The target is a ferric uptake regulator family protein from Clostridium.

Target sequence: MNWENLLKDKKIKVTRARIDILKILQECQKSMTAEHIYSIFCEHNKDVNISTIYRSLELFEEKNIVDKVFLPEGVNGFSLKKDDHKHRLKCEVCNKEILVHCPFKQIEELINSEANFKITDHSITLKGICEDCNDKNNKEKHN

Starting nanobody, numbered sequentially along the chain: QVQLQESGGGLVQPGGSLRLSCAASGTISRLFSMGWYRQAPGKERELVASISFDDDTKYAESVEGRFTISRDNVKNTLYLQMNSLKPEDTAMYYCRDLLYDSWGQGTQVTVSS

Modelled complex:
């Protein structure tokens, strides 16, 4: 992910601290508190105020880059918004292509729960008939 | 869940060397942000060395120039090379994954004549 371009597209001033916050959130598979992010900066001698981290996370939430969740510990956690995972669907008749949201998500959740297994990747091929081609096919059948 | 296991501790004479290893396993794709800490009897746990996600390193003043932190993301193993060991380096040494806030169980280093 190119975080610099994302911040520019969202009209957010690009700073090293903001890029680093996004890298940390990208790497972690769970929601993180501002305090946890701050502690990582401190342990590496990165000169960042905790207020800067809070302001950055608040801005990221306002710009729909992160989600804010209430954690059991009674504090807010932050995680990157889920990527729009999309696949190509190709019309078998006219070769028109569209992007659709991933249909595999519910199946992944089922498999993960039943198999105690974490699916890390998948690949699917989608083919179909676009509405225009389907309408022509239906008209032929109705006579 | 990240699991960390330290090894390489032992008894060594002053001036000697040891290399500590910390093997990471579980739900981890790479070592992102890691540190070595130590705790001597009756003292608080202290940072010895850390390595950041952009490969910057930090050392406690007492070990600078003598210790070297490194990582191998092919083996998911963190290292601490300890040279010119002194009796005051005697402690239980712990590996920590800063991203998941996970600790190993520790490995004892004892420096005595």
């Amino acid at each position: 992910m190119n975080w610099e371009n994302l911040l520019k597209d969202k009209k957010i001033k690009v700073t090293r601290a903001r890029i680093d916050i996004l890298k940390i959130l990208q790497e972690c598979q769970k929601s993180m508190t501002a305090e946890h992010i701050y502690s990582i900066f401190c342990e590496h001698n990165k000169d960042v105020n905790i207020s800067t981290i809070y302001r950055s996370l608040e801005l990221f939430e306002e710009k729909n880059i992160v989600d804010k969740v209430f954690l059991p510990e009674g504090v807010n956690g932050f995680s990157l918004k889920k990527d729009d995972h999309k696949h190509r669907l190709k019309c078998e008749v006219c070769n028109k292509e569209i992007l659709v949201h991933c249909p595999f998500k519910q199946i992944e959740e089922l498999i993960n729960s039943e198999a105690n297994f974490k699916i890390t990747d998948h690949s699917i091929t989608l083919k179909g008939i676009c509405e225009d081609c389907n309408d022509k096919n239906n008209k032929e059948k109705h006579n | 869940q990240v699991q960390l296991q330290e090894s390489g501790g032992g008894l060594v004479q002053p001036g000697g060397s040891l290399r500590l290893s910390c093997a990471a396993s579980g739900t981890i794709s790479r070592l992102f942000s890691m540190g070595w800490y130590r705790q001597a009897p009756g003292k608080e746990r202290e940072l010895v060395a850390s390595i950041s996600f952009d490969d910057d390193t930090k050392y406690a003043e007492s070990v600078e120039g003598r210790f070297t932190i490194s990582r191998d993301n092919v083996k998911n193993t963190l290292y601490l090379q300890m040279n010119s060991l002194k009796p005051e380096d005697t402690a239980m040494y712990y590996c920590r994954d800063l991203l998941y806030d996970s600790w190993g169980q520790g490995t004892q280093v004892t420096v005595s004549s």

All structures and outcomes described here were computed, and none was measured.

The first round changed the nanobody's aspartate 54 to asparagine. In CDR2, Asp54 had formed salt bridges with the target's Arg16 and Lys46, while lying close to the like-charged Asp20. Predicted binding was essentially unchanged, so the starting design remained the current lead. Asn54 hydrogen-bonded to the target's Asp20 and Lys23, and these bonds, with the relief of repulsion, may have offset the lost salt bridges.

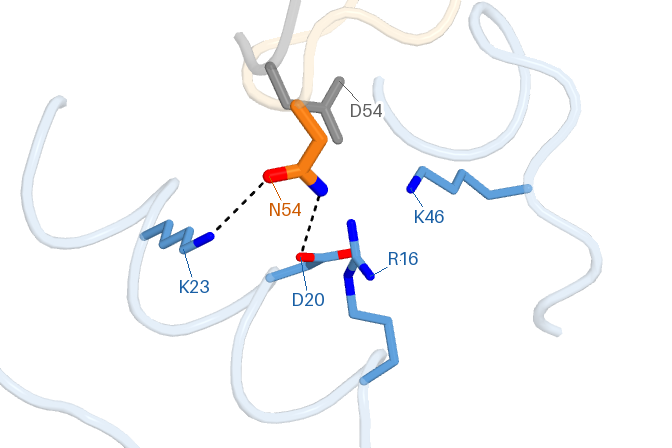
Aspartate 54 (gray) to asparagine (orange), with the target's Arg16, Asp20, Lys23 and Lys46 in blue. The close-ups each come from a single predicted structure, whose polar contacts are dashed; a bond that most other predictions lack is treated as absent in the text.

Round two changed phenylalanine 32 to asparagine in CDR1, where the ring had rested against Ile24 and Glu27 on a target helix. The calculation strongly disfavored the change, and it was dropped. No reliable binding arrangement emerged, possibly because a small polar amide could not cover the hydrophobic Ile24 as the ring had.

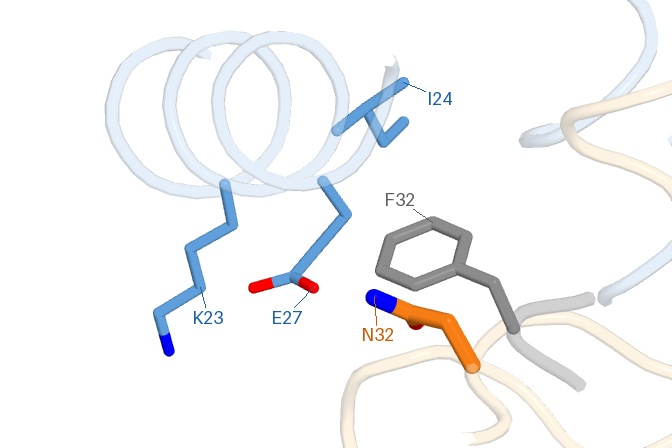
Phenylalanine 32 to asparagine, beside the target's Lys23, Ile24 and Glu27.

Round three changed phenylalanine 32 to methionine, again replacing the ring that lay against the target's Ile24 and Glu27. Predicted binding was reduced, though less severely, and Phe32 stayed. The complex was again too uncertain to show new contacts. Together, the two results suggested that hydrophobic character helped, but that a flexible chain was no substitute for a flat, rigid ring.

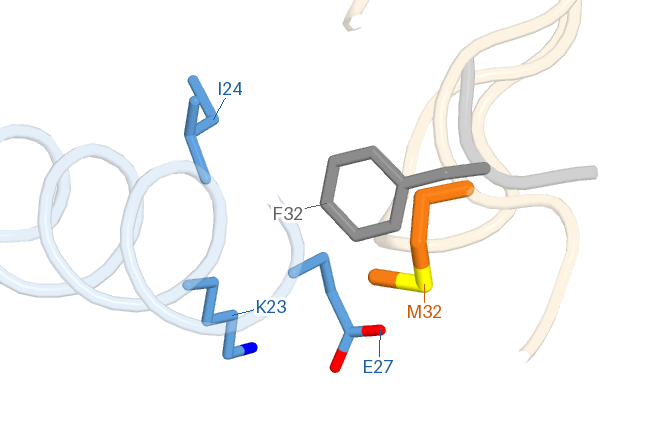
Methionine in place of phenylalanine 32, with the target's Lys23, Ile24 and Glu27.

In round four, serine 33 was changed to leucine. This CDR1 serine had hydrogen-bonded to the target's His44. By the model, the variant was less likely to bind, and it was set aside. Leu33 made contact with the target's Ile40 and His44, but the added packing apparently did not repay the loss of the hydrogen bond.

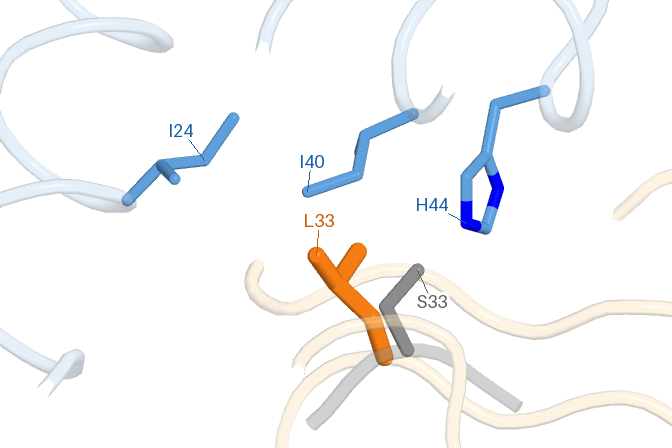
Serine 33 to leucine, near the target's Ile24, Ile40 and His44.

Round five changed serine 50 to asparagine in CDR2. The serine had hydrogen-bonded to the target's His44 and to the backbone of its Glu43. Predicted binding fell sharply, and the current lead stood. The model could not place this variant with confidence. Asparagine can also form hydrogen bonds, so its greater size and different geometry were the likely problem.

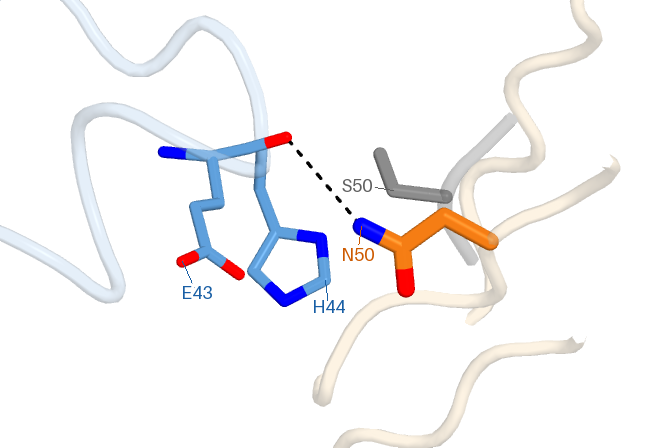
Serine 50 to asparagine, next to the target's Glu43 and His44.

Round six took tyrosine 100 to tryptophan in CDR3, where Tyr100 had only grazed the target's Glu27, Cys28 and Gln29. The variant was much less likely to bind, by the model, and was discarded. It had no dependable pose. The tyrosine's light contacts did not explain so large a loss, though a bulkier ring might have disturbed the shape of CDR3.

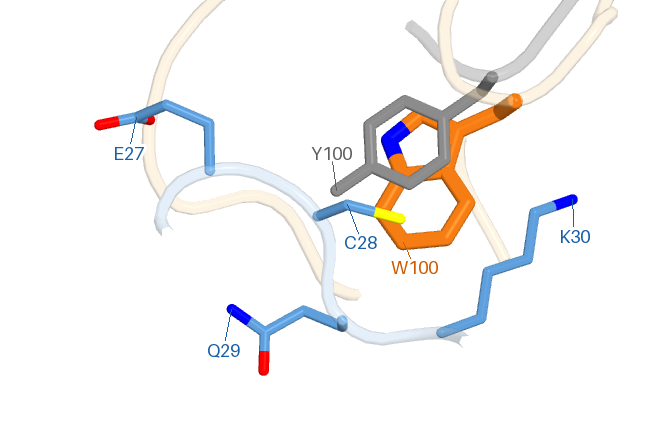
Tyrosine 100 to tryptophan, with the target's Glu27, Cys28, Gln29 and Lys30.

In round seven, the change was leucine 98 to alanine, also in CDR3. Leu98 had leaned against the target's Glu43, and its backbone had hydrogen-bonded to the target's His36. Predicted binding was greatly reduced, so the leucine was retained. No trustworthy complex was obtained. Alanine has the same backbone groups, which pointed to the missing side-chain bulk as the probable cause.

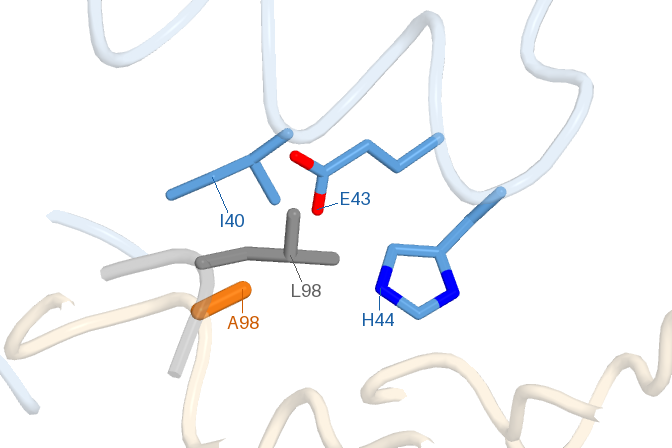
Leucine 98 to alanine, facing the target's Ile40, Glu43 and His44.

Round eight changed serine 52 to aspartate at a CDR2 position that had touched the target's His44. Predicted binding improved, and this variant became the current lead. Asp52 kept that contact and added a salt bridge to Lys46, in the target loop just beyond the helix. Meanwhile, the nanobody's Asp54 lost its salt bridges to the target's Arg16 and Lys46, and its Asp56 lost the link to Arg16. The gain despite these losses suggested that position 52 was a particularly good place from which to pair with the lysine.

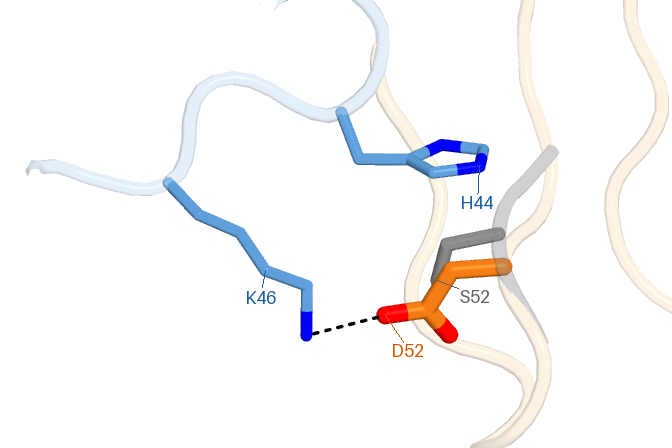
Serine 52 to aspartate, with the target's His44 and Lys46.

Round nine changed the new lead's aspartate 52 to glycine, removing the side chain that lay against the target's His44 and paired with its Lys46. The calculation disfavored this, and Asp52 was kept. Gly52 scarcely reached His44, and the nanobody's Leu98 also lost contact with that histidine. Its Asp56 picked up the target's Lys46, and its Lys58 bonded to the backbone of the target's Cys42, but these additions apparently could not make up for the looser fit around His44.

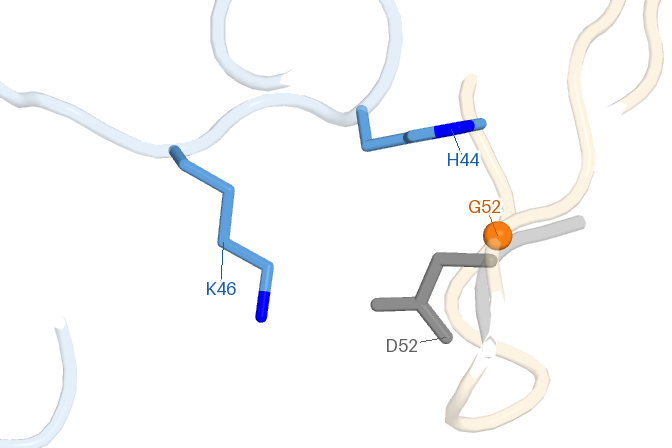
Aspartate 52 to glycine, beside the target's His44 and Lys46.

In round ten, serine 50 was changed to glycine, deleting the hydroxyl that bonded to the target's His44 and Glu43 backbone. Predicted binding was reduced, and the current lead held. Gly50 only brushed His44. The nanobody's Leu98 shifted from His44 to the target's Ile40, and its Arg96 gained a salt bridge with Glu43. Since glycine could hardly cause crowding, the serine's hydrogen bonds seemed valuable in themselves.

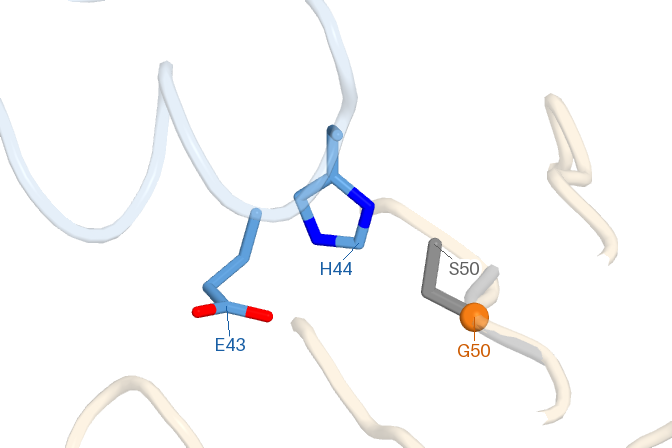
Glycine in place of serine 50, with the target's Glu43 and His44.

Round eleven changed arginine 96 to serine at the base of CDR3. Arg96 had formed a salt bridge with the target's Glu43 in the starting design, but made only slight contact with it in the current lead. The change was heavily disfavored by the calculation and was not kept. The variant's placement was uncertain, and the faint original contact did not account for the result. The arginine may have supported the loop or attracted Glu43 from a distance.

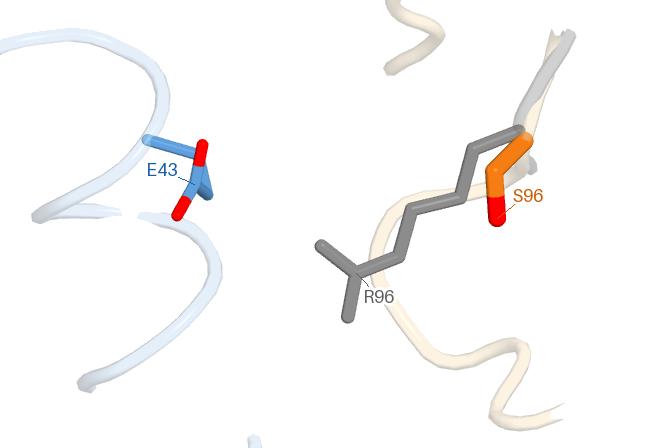
Arginine 96 to serine, with the variant laid onto the earlier design's pose near the target's Glu43.

Round twelve changed lysine 58 to asparagine in CDR2, where Lys58 had lain against the target's Asn45. Predicted binding improved greatly, and the variant, which also carried Asp52, became the current lead. Asn58 touched both His44 and Asn45 of the target. In addition, the nanobody's framework residue Tyr37 settled against the target's Glu43, and its Asp56 gained a salt bridge with Lys46. A shorter, neutral side chain probably allowed a closer fit, while removing a positive charge from a loop that faced the target's lysine.

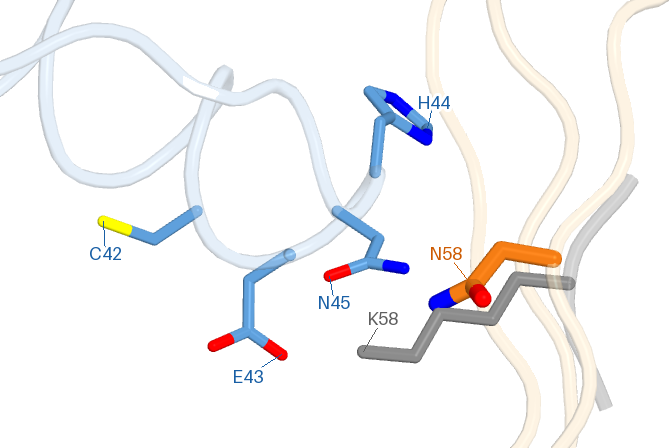
Lysine 58 to asparagine, alongside the target's Cys42, Glu43, His44 and Asn45.

In round thirteen, arginine 96 was changed to tyrosine. The arginine was still making only marginal contact with the target's Glu43. The model rated the variant far less likely to bind, and Arg96 remained. Tyr96 found no consistent partner on the target. The nanobody's Tyr37 lost its packing against Glu43, and its Leu98 moved from the target's His44 to Ile40. With both a small and a large neutral replacement disfavored, arginine's charge or its support of neighboring residues seemed to matter.

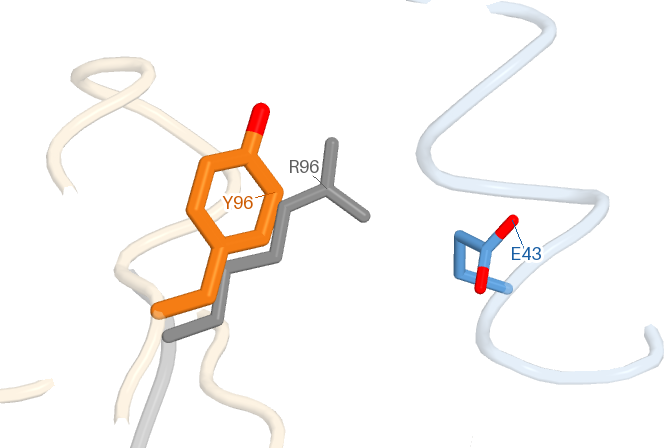
Arginine 96 to tyrosine, near the target's Glu43.

Round fourteen changed phenylalanine 53 to tryptophan. This CDR2 ring had sat against the target's Asp20, Lys23 and Ile24. The calculation favored the change, which joined Asp52 and Asn58 in the current lead. Trp53 hydrogen-bonded to the target's Asp20 and lay across Asp20, Ile24, Ile40 and His44. The larger ring probably filled the space between these helical stretches more completely, and its NH group offered the aspartate a donor that phenylalanine lacked.

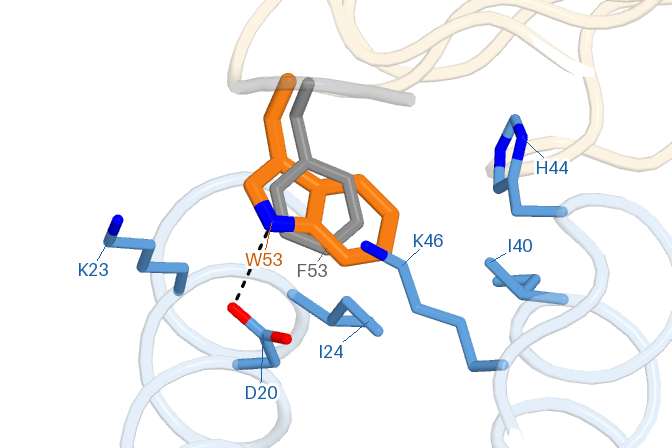
Phenylalanine 53 to tryptophan, among the target's Asp20, Lys23, Ile24, Ile40, His44 and Lys46.

Round fifteen changed tryptophan 53 to glutamate, replacing the ring that bonded to the target's Asp20 and covered its Ile24, Ile40 and His44. Predicted binding dropped steeply, and the tryptophan was kept. Glu53 made none of that packing and put a negative charge near Asp20, while the nanobody's Asp56 lost its salt bridge to the target's Lys46. Lost hydrophobic contact and charge repulsion probably both contributed.

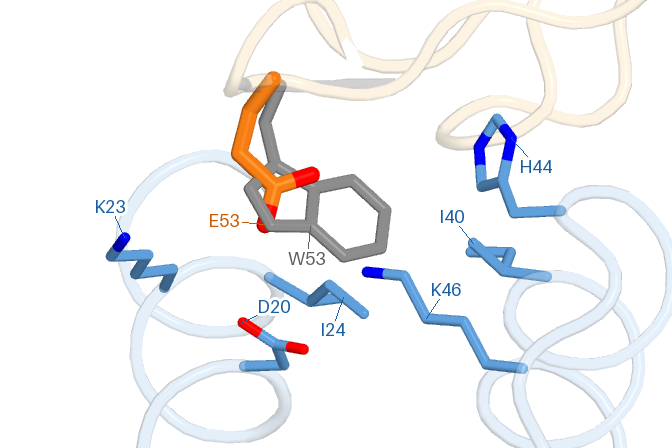
Tryptophan 53 to glutamate, with the target's Asp20, Lys23, Ile24, Ile40, His44 and Lys46.

Round sixteen changed serine 50 to lysine, at the position hydrogen-bonded to the target's His44 and Glu43 backbone. The calculation strongly disfavored it, leaving the current lead in place. Lys50 kept the backbone bond, formed a salt bridge with Glu43 and pressed against Glu43 and His44, but no longer hydrogen-bonded to the histidine. The nanobody's Arg96 also paired with Glu43, and its Tyr100 bonded to the backbone of the target's Glu27. However, its Tyr37 lost its hold on Glu43, and its Asp56 parted from the target's Arg16. As with asparagine, the larger side chain probably disrupted a site suited to a small hydroxyl.

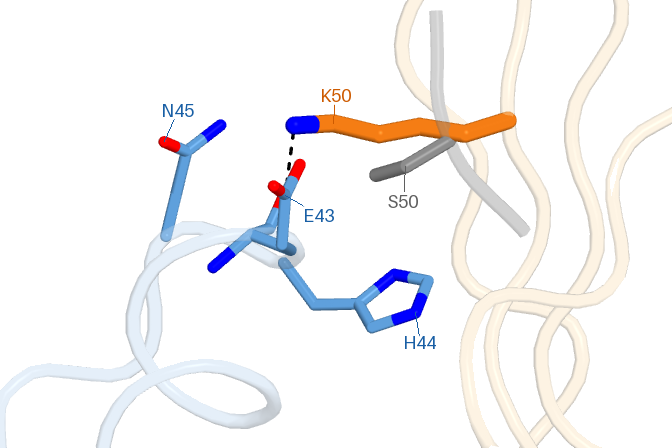
Serine 50 to lysine, beside the target's Glu43, His44 and Asn45.

The best design overall combined serine 52 to aspartate, phenylalanine 53 to tryptophan and lysine 58 to asparagine, all in CDR2. Its predicted binding was greatly improved over the start, and its interface was modelled with confidence.

Final sequence: QVQLQESGGGLVQPGGSLRLSCAASGTISRLFSMGWYRQAPGKERELVASIDWDDDTNYAESVEGRFTISRDNVKNTLYLQMNSLKPEDTAMYYCRDLLYDSWGQGTQVTVSS

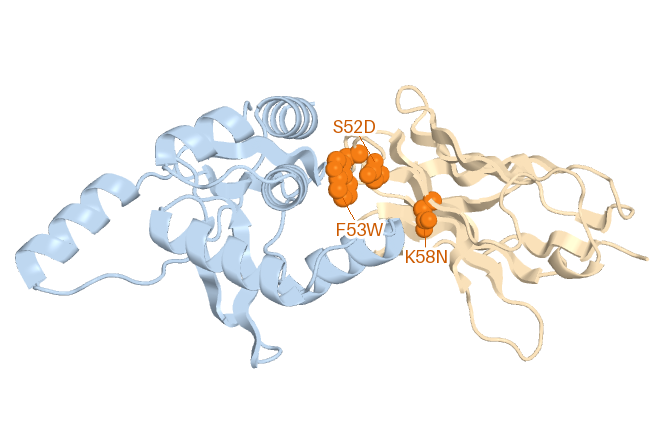
The whole final complex, with the target pale blue, the nanobody pale orange and the side chains that differ from the start as orange spheres.

Against this target, the predictions favored a close fit around Glu43 and His44. On the nanobody, that meant hydrogen-bonding serines at 33 and 50, a short neutral amide at 58 and leucine's bulk at 98, with Tyr37 also holding Glu43. They favored aromatic rings over the target's Ile24: phenylalanine at 32, and tryptophan at 53, where it could also bond to Asp20. An aspartate at 52 suited the target's Lys46, while position 54 tolerated either aspartate or asparagine. In the final model, the nanobody's Asp54 and Asp56 again paired with the target's Arg16, its Arg30 paired with Glu27, and its Leu99 contacted Glu27, Cys28, Met32 and His36, although positions 30, 37, 56 and 99 were never varied.

The predictions disfavored enlarging the nanobody's serines at 33 and 50, trimming positions 50, 52 or 98, giving up the ring at 32, and placing an acid at 53 beside the target's Asp20. They also favored keeping Arg96 and Tyr100, even though both made little direct contact. Extra contacts, including salt bridges, were generally not rewarded when the existing fit around the target's Glu43 and His44 was disturbed.